Stepwise substitutions in a nanobody against a CheW-like domain

The target is a CheW-like domain-containing protein from Nitrospirota, and the binder is a nanobody of 119 residues. Both chains are numbered sequentially from their first residue.

Target sequence: MLFFSVGGIKLAARTEDVGGISPWVPSIPVPSRTPFVQAMLKRDNLVMPVYDLATRLNCQPLGEPLLCLTARHLDGPMAICIDAEVPTLETVDAAAIRQTGRGDIETLGSITIGGNDVAIVALQRLGQIRQDVARH

Starting binder sequence: EVQLVESGGGLVQPGGSLRLSCAASGFFFRFFDMSWVRQAPGKGLEWVSYINLAGSTTNYADSVKGRFTISRDNSKNTLYLQMNSLRAEDTASYYCARNFMGIYDFDVWGQGTLVTVSS

Modelled complex:
């Protein structure tokens, strides 16, 4: 598991869903109808959408310099601004993973650390629209 | 500048051993999965081995499984390939590659180091 933070909120992700972590570079605003996707990030010869996870979590990224987490999203590479606090890599027993997560973002479950739940963000599915849910 | 520089190639007899190194610079090496890819003379690219960013998960092509060992030292920004029981068919240029979207997807390459396995 990769452990990181956004606006001081502790989060986790599966390492297989992470394409890398780099220093944040300024994003370019673009017109978009997709919620929380209002910018693009250019790195080398690659252009990818920015998913504004901090705004979705009602917070702002913390520290300097900010970091870029590249998500292996189902729709392609997706950039996420995360806090400057250096992410950590830890092995987590499958028994420590609970199926409950956060209601405000897509999750794969949660991990209890020190009596606190850390949500496992579903990086592959962030911002995906489910049409059947919207009808009812 | 993002760079990968391989070393440790050379001439070796069948059954011999060789250790390749790949020095990484210009990026946070510890946050990227890495692979070795090879190209035999006149052939296409063949993926050889993969290691995740933590060094906890490794994968190998069937042709090298049991003979080659991938490892990394994140404190030295270095990727390794230990090659044992070398065969003539292992003759190739060996490239260090940075993974991007998957185990067979690469966004940064080294210039390669030549390994020749010959009597």

Every structure and every binding effect described here is computed, judged from predicted models of the complex and not measured in an experiment.

The first step tests p.Asn99Ser in CDR3 of the starting binder. Binding of the target by this binder after p.Asn99Ser is predicted to deteriorate greatly, so the parent sequence stays as it is. In the parent, the binder's Asn99 makes only light contact with the target's Gly19 and Arg72. With Ser99, the model no longer settles on a reliable placement of the two proteins. Serine is also polar but shorter, so lost reach may contribute, although such slight contacts hardly account for so large a fall.

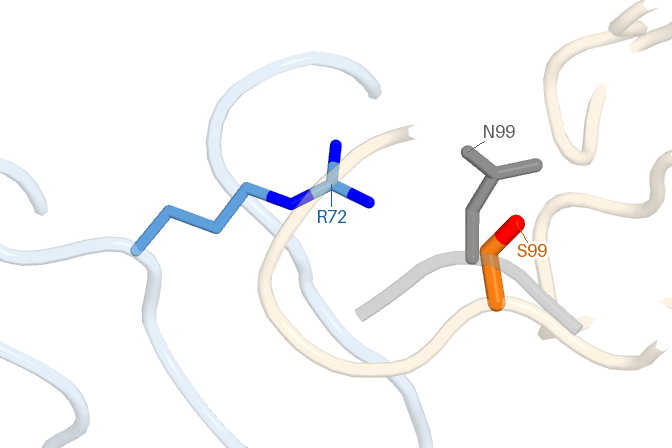
Close-up of p.Asn99Ser, with the old side chain in gray, the new one in orange and the target's Arg72 in blue. The close-ups each come from a single predicted structure, whose polar contacts are dashed; the discussion ignores those that don't recur across predictions.

The next step is p.Asp33Thr, in CDR1. As a result of p.Asp33Thr, predicted affinity decreases sharply, and the parent sequence is kept. The binder's Asp33 forms a salt bridge with the target's Arg72, pairing a negative charge with a positive one. Threonine is polar but uncharged and cannot replace that pairing, which probably explains much of the loss. The variant's binding arrangement is not predicted with confidence.

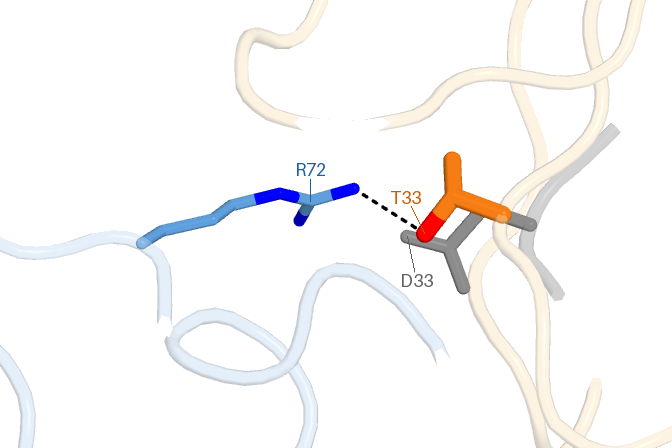
Close-up of p.Asp33Thr beside the target's Arg72.

The step after this replaces the neighboring aromatic residue, p.Phe32Met. The substitution seems to hurt predicted binding badly, and it is not carried forward. In the parent, the binder's Phe32 lies against the target's Gly20 and Ile21, a small and largely nonpolar surface. Methionine is nonpolar too, but it is flexible and has no aromatic ring. The likely inference is that greasiness alone does not suffice here. The model gives no trustworthy position for Met32 against the target.

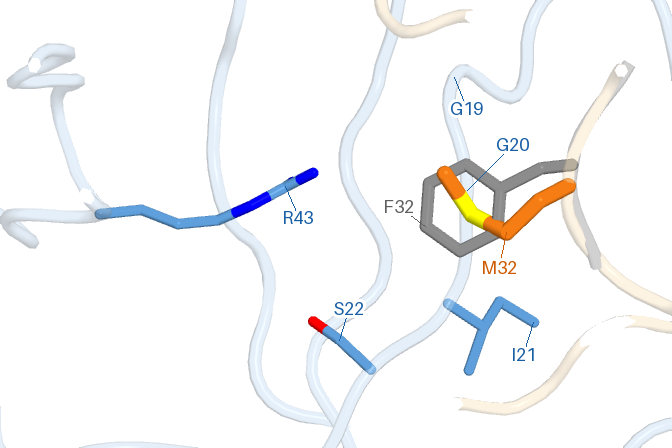
Close-up of p.Phe32Met, with the target's Gly19, Gly20, Ile21, Ser22 and Arg43.

In CDR3, p.Met101Glu is tried next. Binding of the target by this binder after p.Met101Glu is predicted to deteriorate greatly, and the parent sequence does not change. The binder's Met101 rests against the target's Arg72, Gly76 and Pro77. Glutamate might look attractive beside a positively charged arginine, but it also brings a charge into a site that includes Gly76 and Pro77. Losing the nonpolar side chain probably costs more than the new charge returns. No dependable pose emerges for the variant.

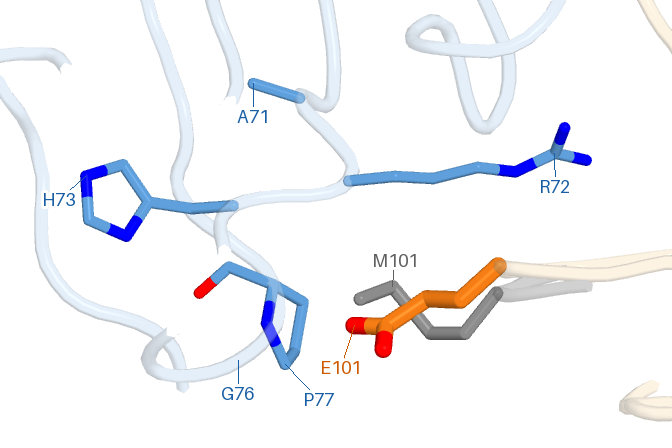
Close-up of p.Met101Glu, laid onto the parent's pose, with the target's Ala71, Arg72, His73, Gly76 and Pro77.

Attention returns to CDR1 with p.Phe28Gln. As a result of p.Phe28Gln, predicted affinity decreases sharply, and the parent sequence remains in place. The binder's Phe28 covers the target's Ser22 and Pro23. Glutamine exchanges an aromatic, nonpolar side chain for a polar one, and is probably a poor substitute against Pro23 in particular. With this change, the modelled complex loses its well-defined arrangement.

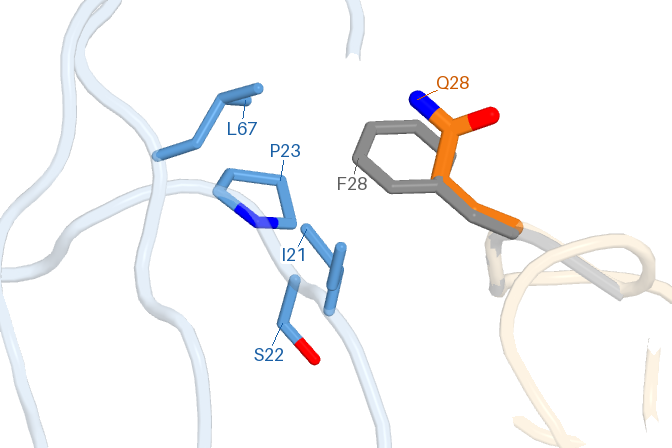
Close-up of p.Phe28Gln, laid onto the parent's pose, with the target's Ile21, Ser22, Pro23 and Leu67.

The following step is p.Ile103Glu, in CDR3. This substitution seems to help binding, with a clear predicted improvement, and it is carried forward: the parent sequence now contains Glu103. Neither the binder's old Ile103 nor its new Glu103 keeps a steady contact with the target. The contacts therefore do not explain the gain. What can be said is that a nonpolar residue has given way to a charged one at a position away from the direct interface.

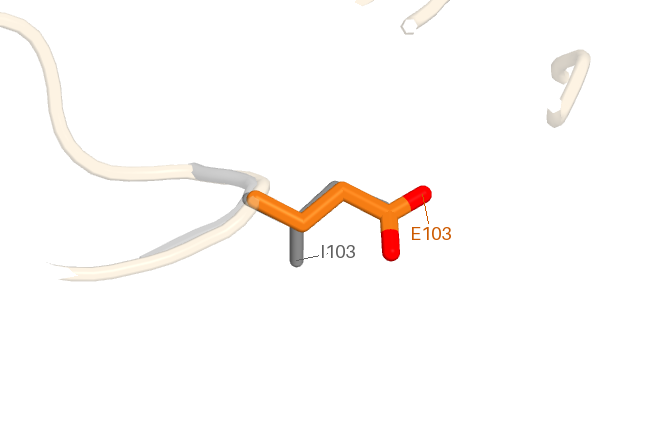
Close-up of p.Ile103Glu, where no target residue is close enough to be drawn.

With Glu103 in place, position 101 is tested again, this time by p.Met101Asp. Binding of the target by this binder after p.Met101Asp is predicted to deteriorate greatly, and the substitution is dropped. The binder's Met101 still lies against the target's Arg72, Gly76 and Pro77. Aspartate is acidic like glutamate but shorter, and it fares no better in kind: the pose again becomes unreliable. Taken together, the two acids suggest that a negative charge near Arg72 does not make up for the missing nonpolar side chain.

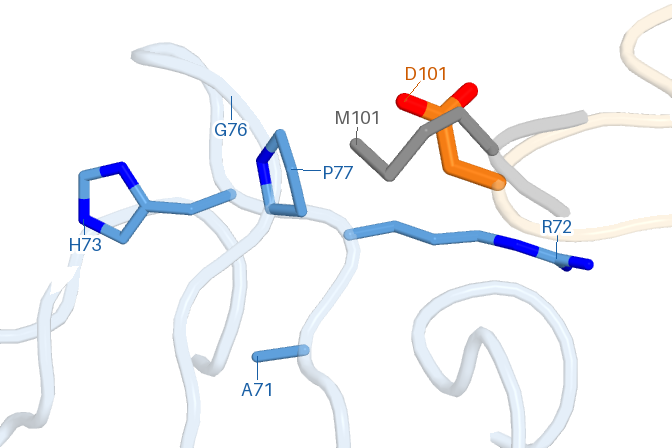
Close-up of p.Met101Asp, laid onto the parent's pose, with the target's Ala71, Arg72, His73, Gly76 and Pro77.

One residue further along, p.Gly102Ser is tried. As a result of p.Gly102Ser, predicted affinity holds at about the same level, and the parent sequence, with Gly102, is retained. The binder's Gly102 touches the target's Arg72 only lightly, and Ser102 does the same. The backbone of the binder's neighboring Met101 gains a hydrogen bond to Arg72, yet this brings no evident advantage. Serine is small, which probably helps it fit where glycine was.

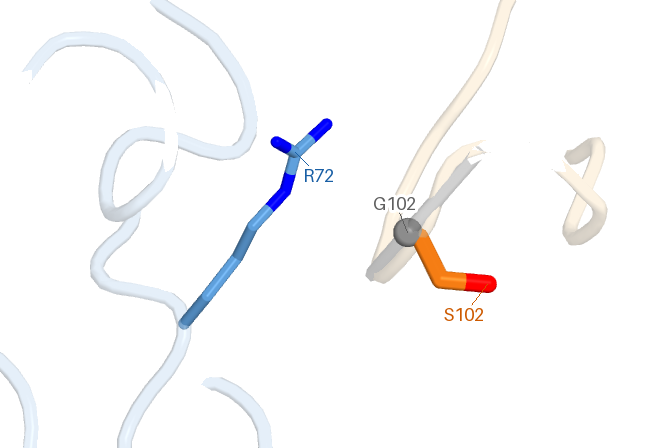
Close-up of p.Gly102Ser beside the target's Arg72.

The next step, p.Phe31Leu, concerns CDR1 once more. The substitution seems to hurt predicted binding severely, and it is not adopted. The binder's Phe31 sits against the target's Ile21 and Pro87. Leucine keeps the nonpolar character but is smaller and lacks the ring, so it probably covers this surface less well. The model cannot place the variant on the target with confidence.

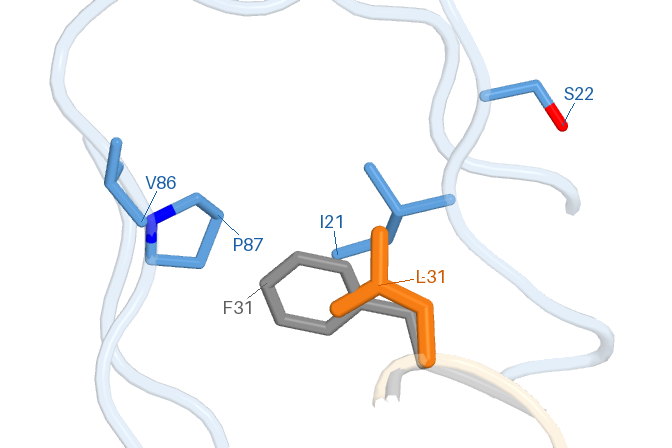
Close-up of p.Phe31Leu, laid onto the parent's pose, with the target's Ile21, Ser22, Val86 and Pro87.

In CDR3, the step p.Tyr104His follows. Binding of the target by this binder after p.Tyr104His is predicted to improve clearly, and the parent sequence now carries both Glu103 and His104. As at position 103, neither the old nor the new side chain keeps a steady contact with the target. The interface offers no direct reason for the improvement. An effect on the loop itself is possible, but the contacts cannot show it.

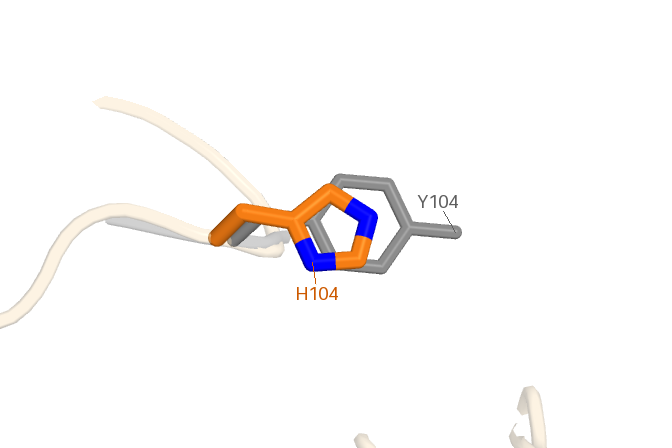
Close-up of p.Tyr104His, where no target residue is close enough to be drawn.

CDR2 is examined through p.Leu53Phe. As a result of p.Leu53Phe, predicted affinity holds, neither better nor worse to any meaningful degree, and Leu53 stays in the parent sequence. The binder's Leu53 contacts the target's Thr15 and Leu89. Phe53 keeps both and adds Val18, as might be expected of a larger nonpolar side chain. The extra contact does not translate into a predicted gain, a reminder that more contact is not always better binding.

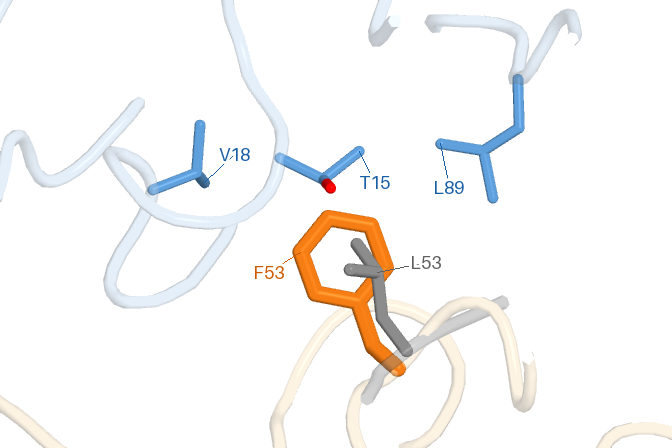
Close-up of p.Leu53Phe, with the target's Thr15, Val18 and Leu89.

At the end of CDR3, p.Asp107Leu is introduced. This substitution seems to hurt predicted binding greatly, and the parent sequence keeps Asp107. The binder's Asp107 has no steady contact with the target, so no lost interaction accounts for the result. The change replaces a negative charge with a nonpolar side chain, and the model then fails to hold a definite pose. Why it does so is not visible in the contacts.

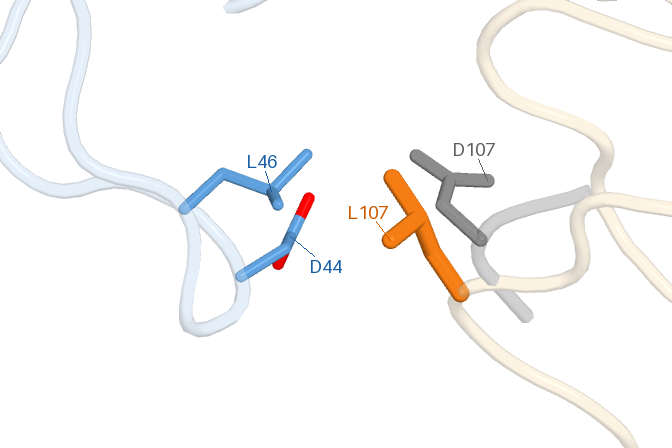
Close-up of p.Asp107Leu, with the target's Asp44 and Leu46.

Position 32 is tested a second time with p.Phe32Pro. Binding of the target by this binder after p.Phe32Pro is predicted to deteriorate greatly, and the substitution is set aside. In the current parent, the binder's Phe32 rests on the target's Gly19, Gly20 and Ile21. Proline, like the methionine tried earlier, is nonpolar but has no aromatic ring. Both replacements lose the reliable pose, which supports the inference that the ring matters here.

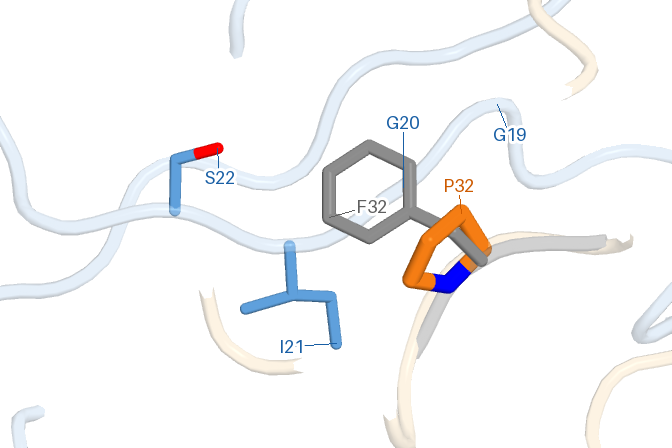
Close-up of p.Phe32Pro, laid onto the parent's pose, with the target's Gly19, Gly20, Ile21 and Ser22.

The next step is p.Arg30Tyr, also in CDR1. As a result of p.Arg30Tyr, predicted affinity decreases sharply, and Arg30 is retained. The binder's Arg30 lightly touches the target's Val86 and Leu89, whereas Tyr30 makes only a slight contact with Leu89. The substitution also removes a positive charge. The lost contact is too minor to explain such a large decline, and the cause remains open.

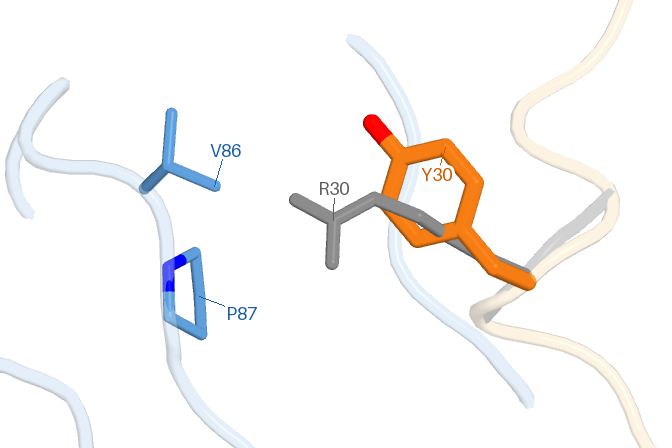
Close-up of p.Arg30Tyr, with the target's Val86 and Pro87.

Asp33 is then replaced again, by p.Asp33Gly. The substitution seems to hurt predicted binding severely, and the parent sequence is unchanged. Glycine has no side chain with which to continue the salt bridge to the target's Arg72, and Gly33 keeps no steady contact of its own. Elsewhere, the binder's Leu53 loses its contact with the target's Thr15. Threonine and glycine differ in size and polarity, but both lack the negative charge, whose loss is the likeliest common cause.

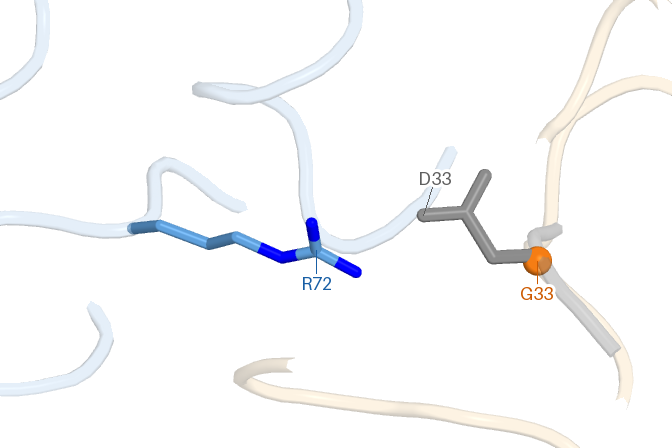
Close-up of p.Asp33Gly beside the target's Arg72.

A second replacement at position 31 is p.Phe31Arg. Binding of the target by this binder after p.Phe31Arg is predicted to deteriorate greatly, and Phe31 is kept. In the current parent, the binder's Phe31 lies against the target's Leu2, Ile21 and Pro87, all nonpolar. Arginine brings a positive charge to this surface and removes the ring, which is probably unfavorable. As with leucine, no convincing pose remains.

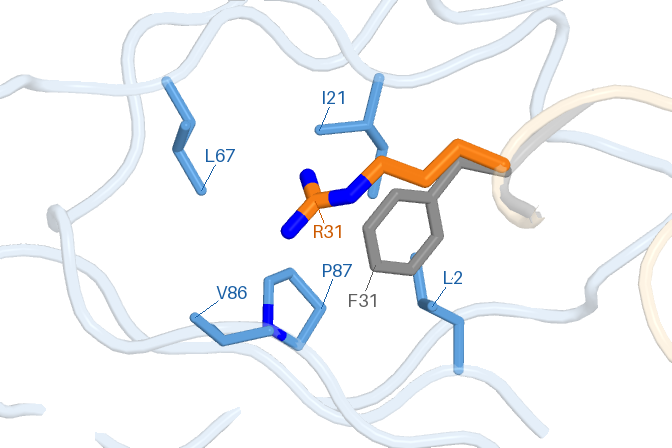
Close-up of p.Phe31Arg, laid onto the parent's pose, with the target's Leu2, Ile21, Leu67, Val86 and Pro87.

Position 102 is revisited with p.Gly102Met. As a result of p.Gly102Met, predicted affinity decreases sharply, and Gly102 remains. The light contact between the binder's Gly102 and the target's Arg72 disappears. The backbone of the binder's Met101 gains a hydrogen bond to Arg72, just as it does with Ser102, but here it does not rescue binding. Serine is tolerated and methionine is not, so the larger side chain is probably the difficulty.

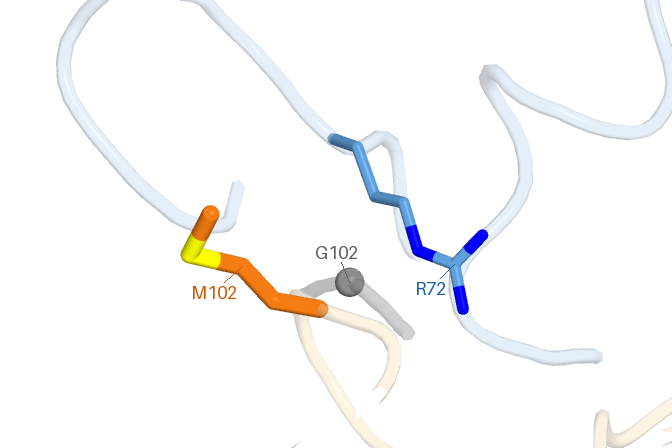
Close-up of p.Gly102Met beside the target's Arg72.

The step p.Arg98Tyr, at the start of CDR3, comes next. The substitution seems to hurt predicted binding greatly, and it is not carried forward. In the starting model, the binder's Arg98 lies near the target's Arg43, a pairing of like charges, but in the current parent it has no steady contact with the target. Removing its charge might therefore seem harmless, yet the variant loses its dependable pose. The contacts do not say why.

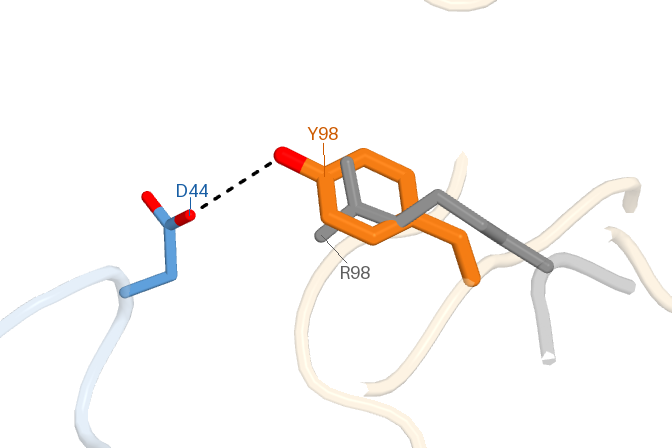
Close-up of p.Arg98Tyr, with the target's Asp44.

The best design overall is thus the starting sequence with p.Ile103Glu + p.Tyr104His. It is predicted to bind far better than the starting binder, though its modelled interface earns only moderate confidence.

Final binder sequence: EVQLVESGGGLVQPGGSLRLSCAASGFFFRFFDMSWVRQAPGKGLEWVSYINLAGSTTNYADSVKGRFTISRDNSKNTLYLQMNSLRAEDTASYYCARNFMGEHDFDVWGQGTLVTVSS

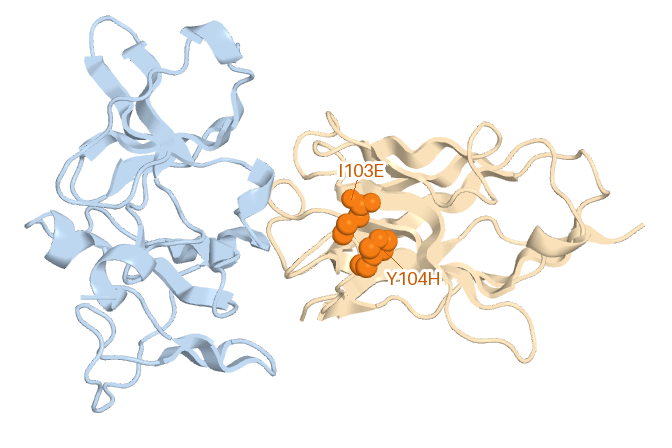
The whole final complex, with the target in pale blue, the binder in pale orange and the side chains that differ from the start as orange spheres.

The predictions favor a binder that meets this target with an aromatic cluster in CDR1. Phe28 faces Ser22 and Pro23, Phe31 faces Leu2, Ile21 and Pro87, and Phe32 faces Gly19, Gly20 and Ile21. No replacement tried at these positions is tolerated, whether polar, charged or nonpolar without a ring. Beside them, position 33 calls for a negative charge to pair with the target's Arg72. In CDR3, position 101 favors the nonpolar methionine over either acid, though no other nonpolar residue is tested there. Phe100 contacts Leu46, Thr70 and Pro77, and its backbone hydrogen-bonds to Arg72, but it is never varied, so its importance is only inferred. Position 102 needs a small residue, and position 53 accepts either leucine or phenylalanine.

Contacts are not the whole account. Glu103 and His104 are each predicted to help without touching the target steadily, while the substitutions tested at Arg30, Arg98, Asn99 and Asp107 are costly despite slight or absent contacts. The predictions therefore advise against altering such residues merely because they look idle, and against counting an added contact or hydrogen bond as a gain in itself.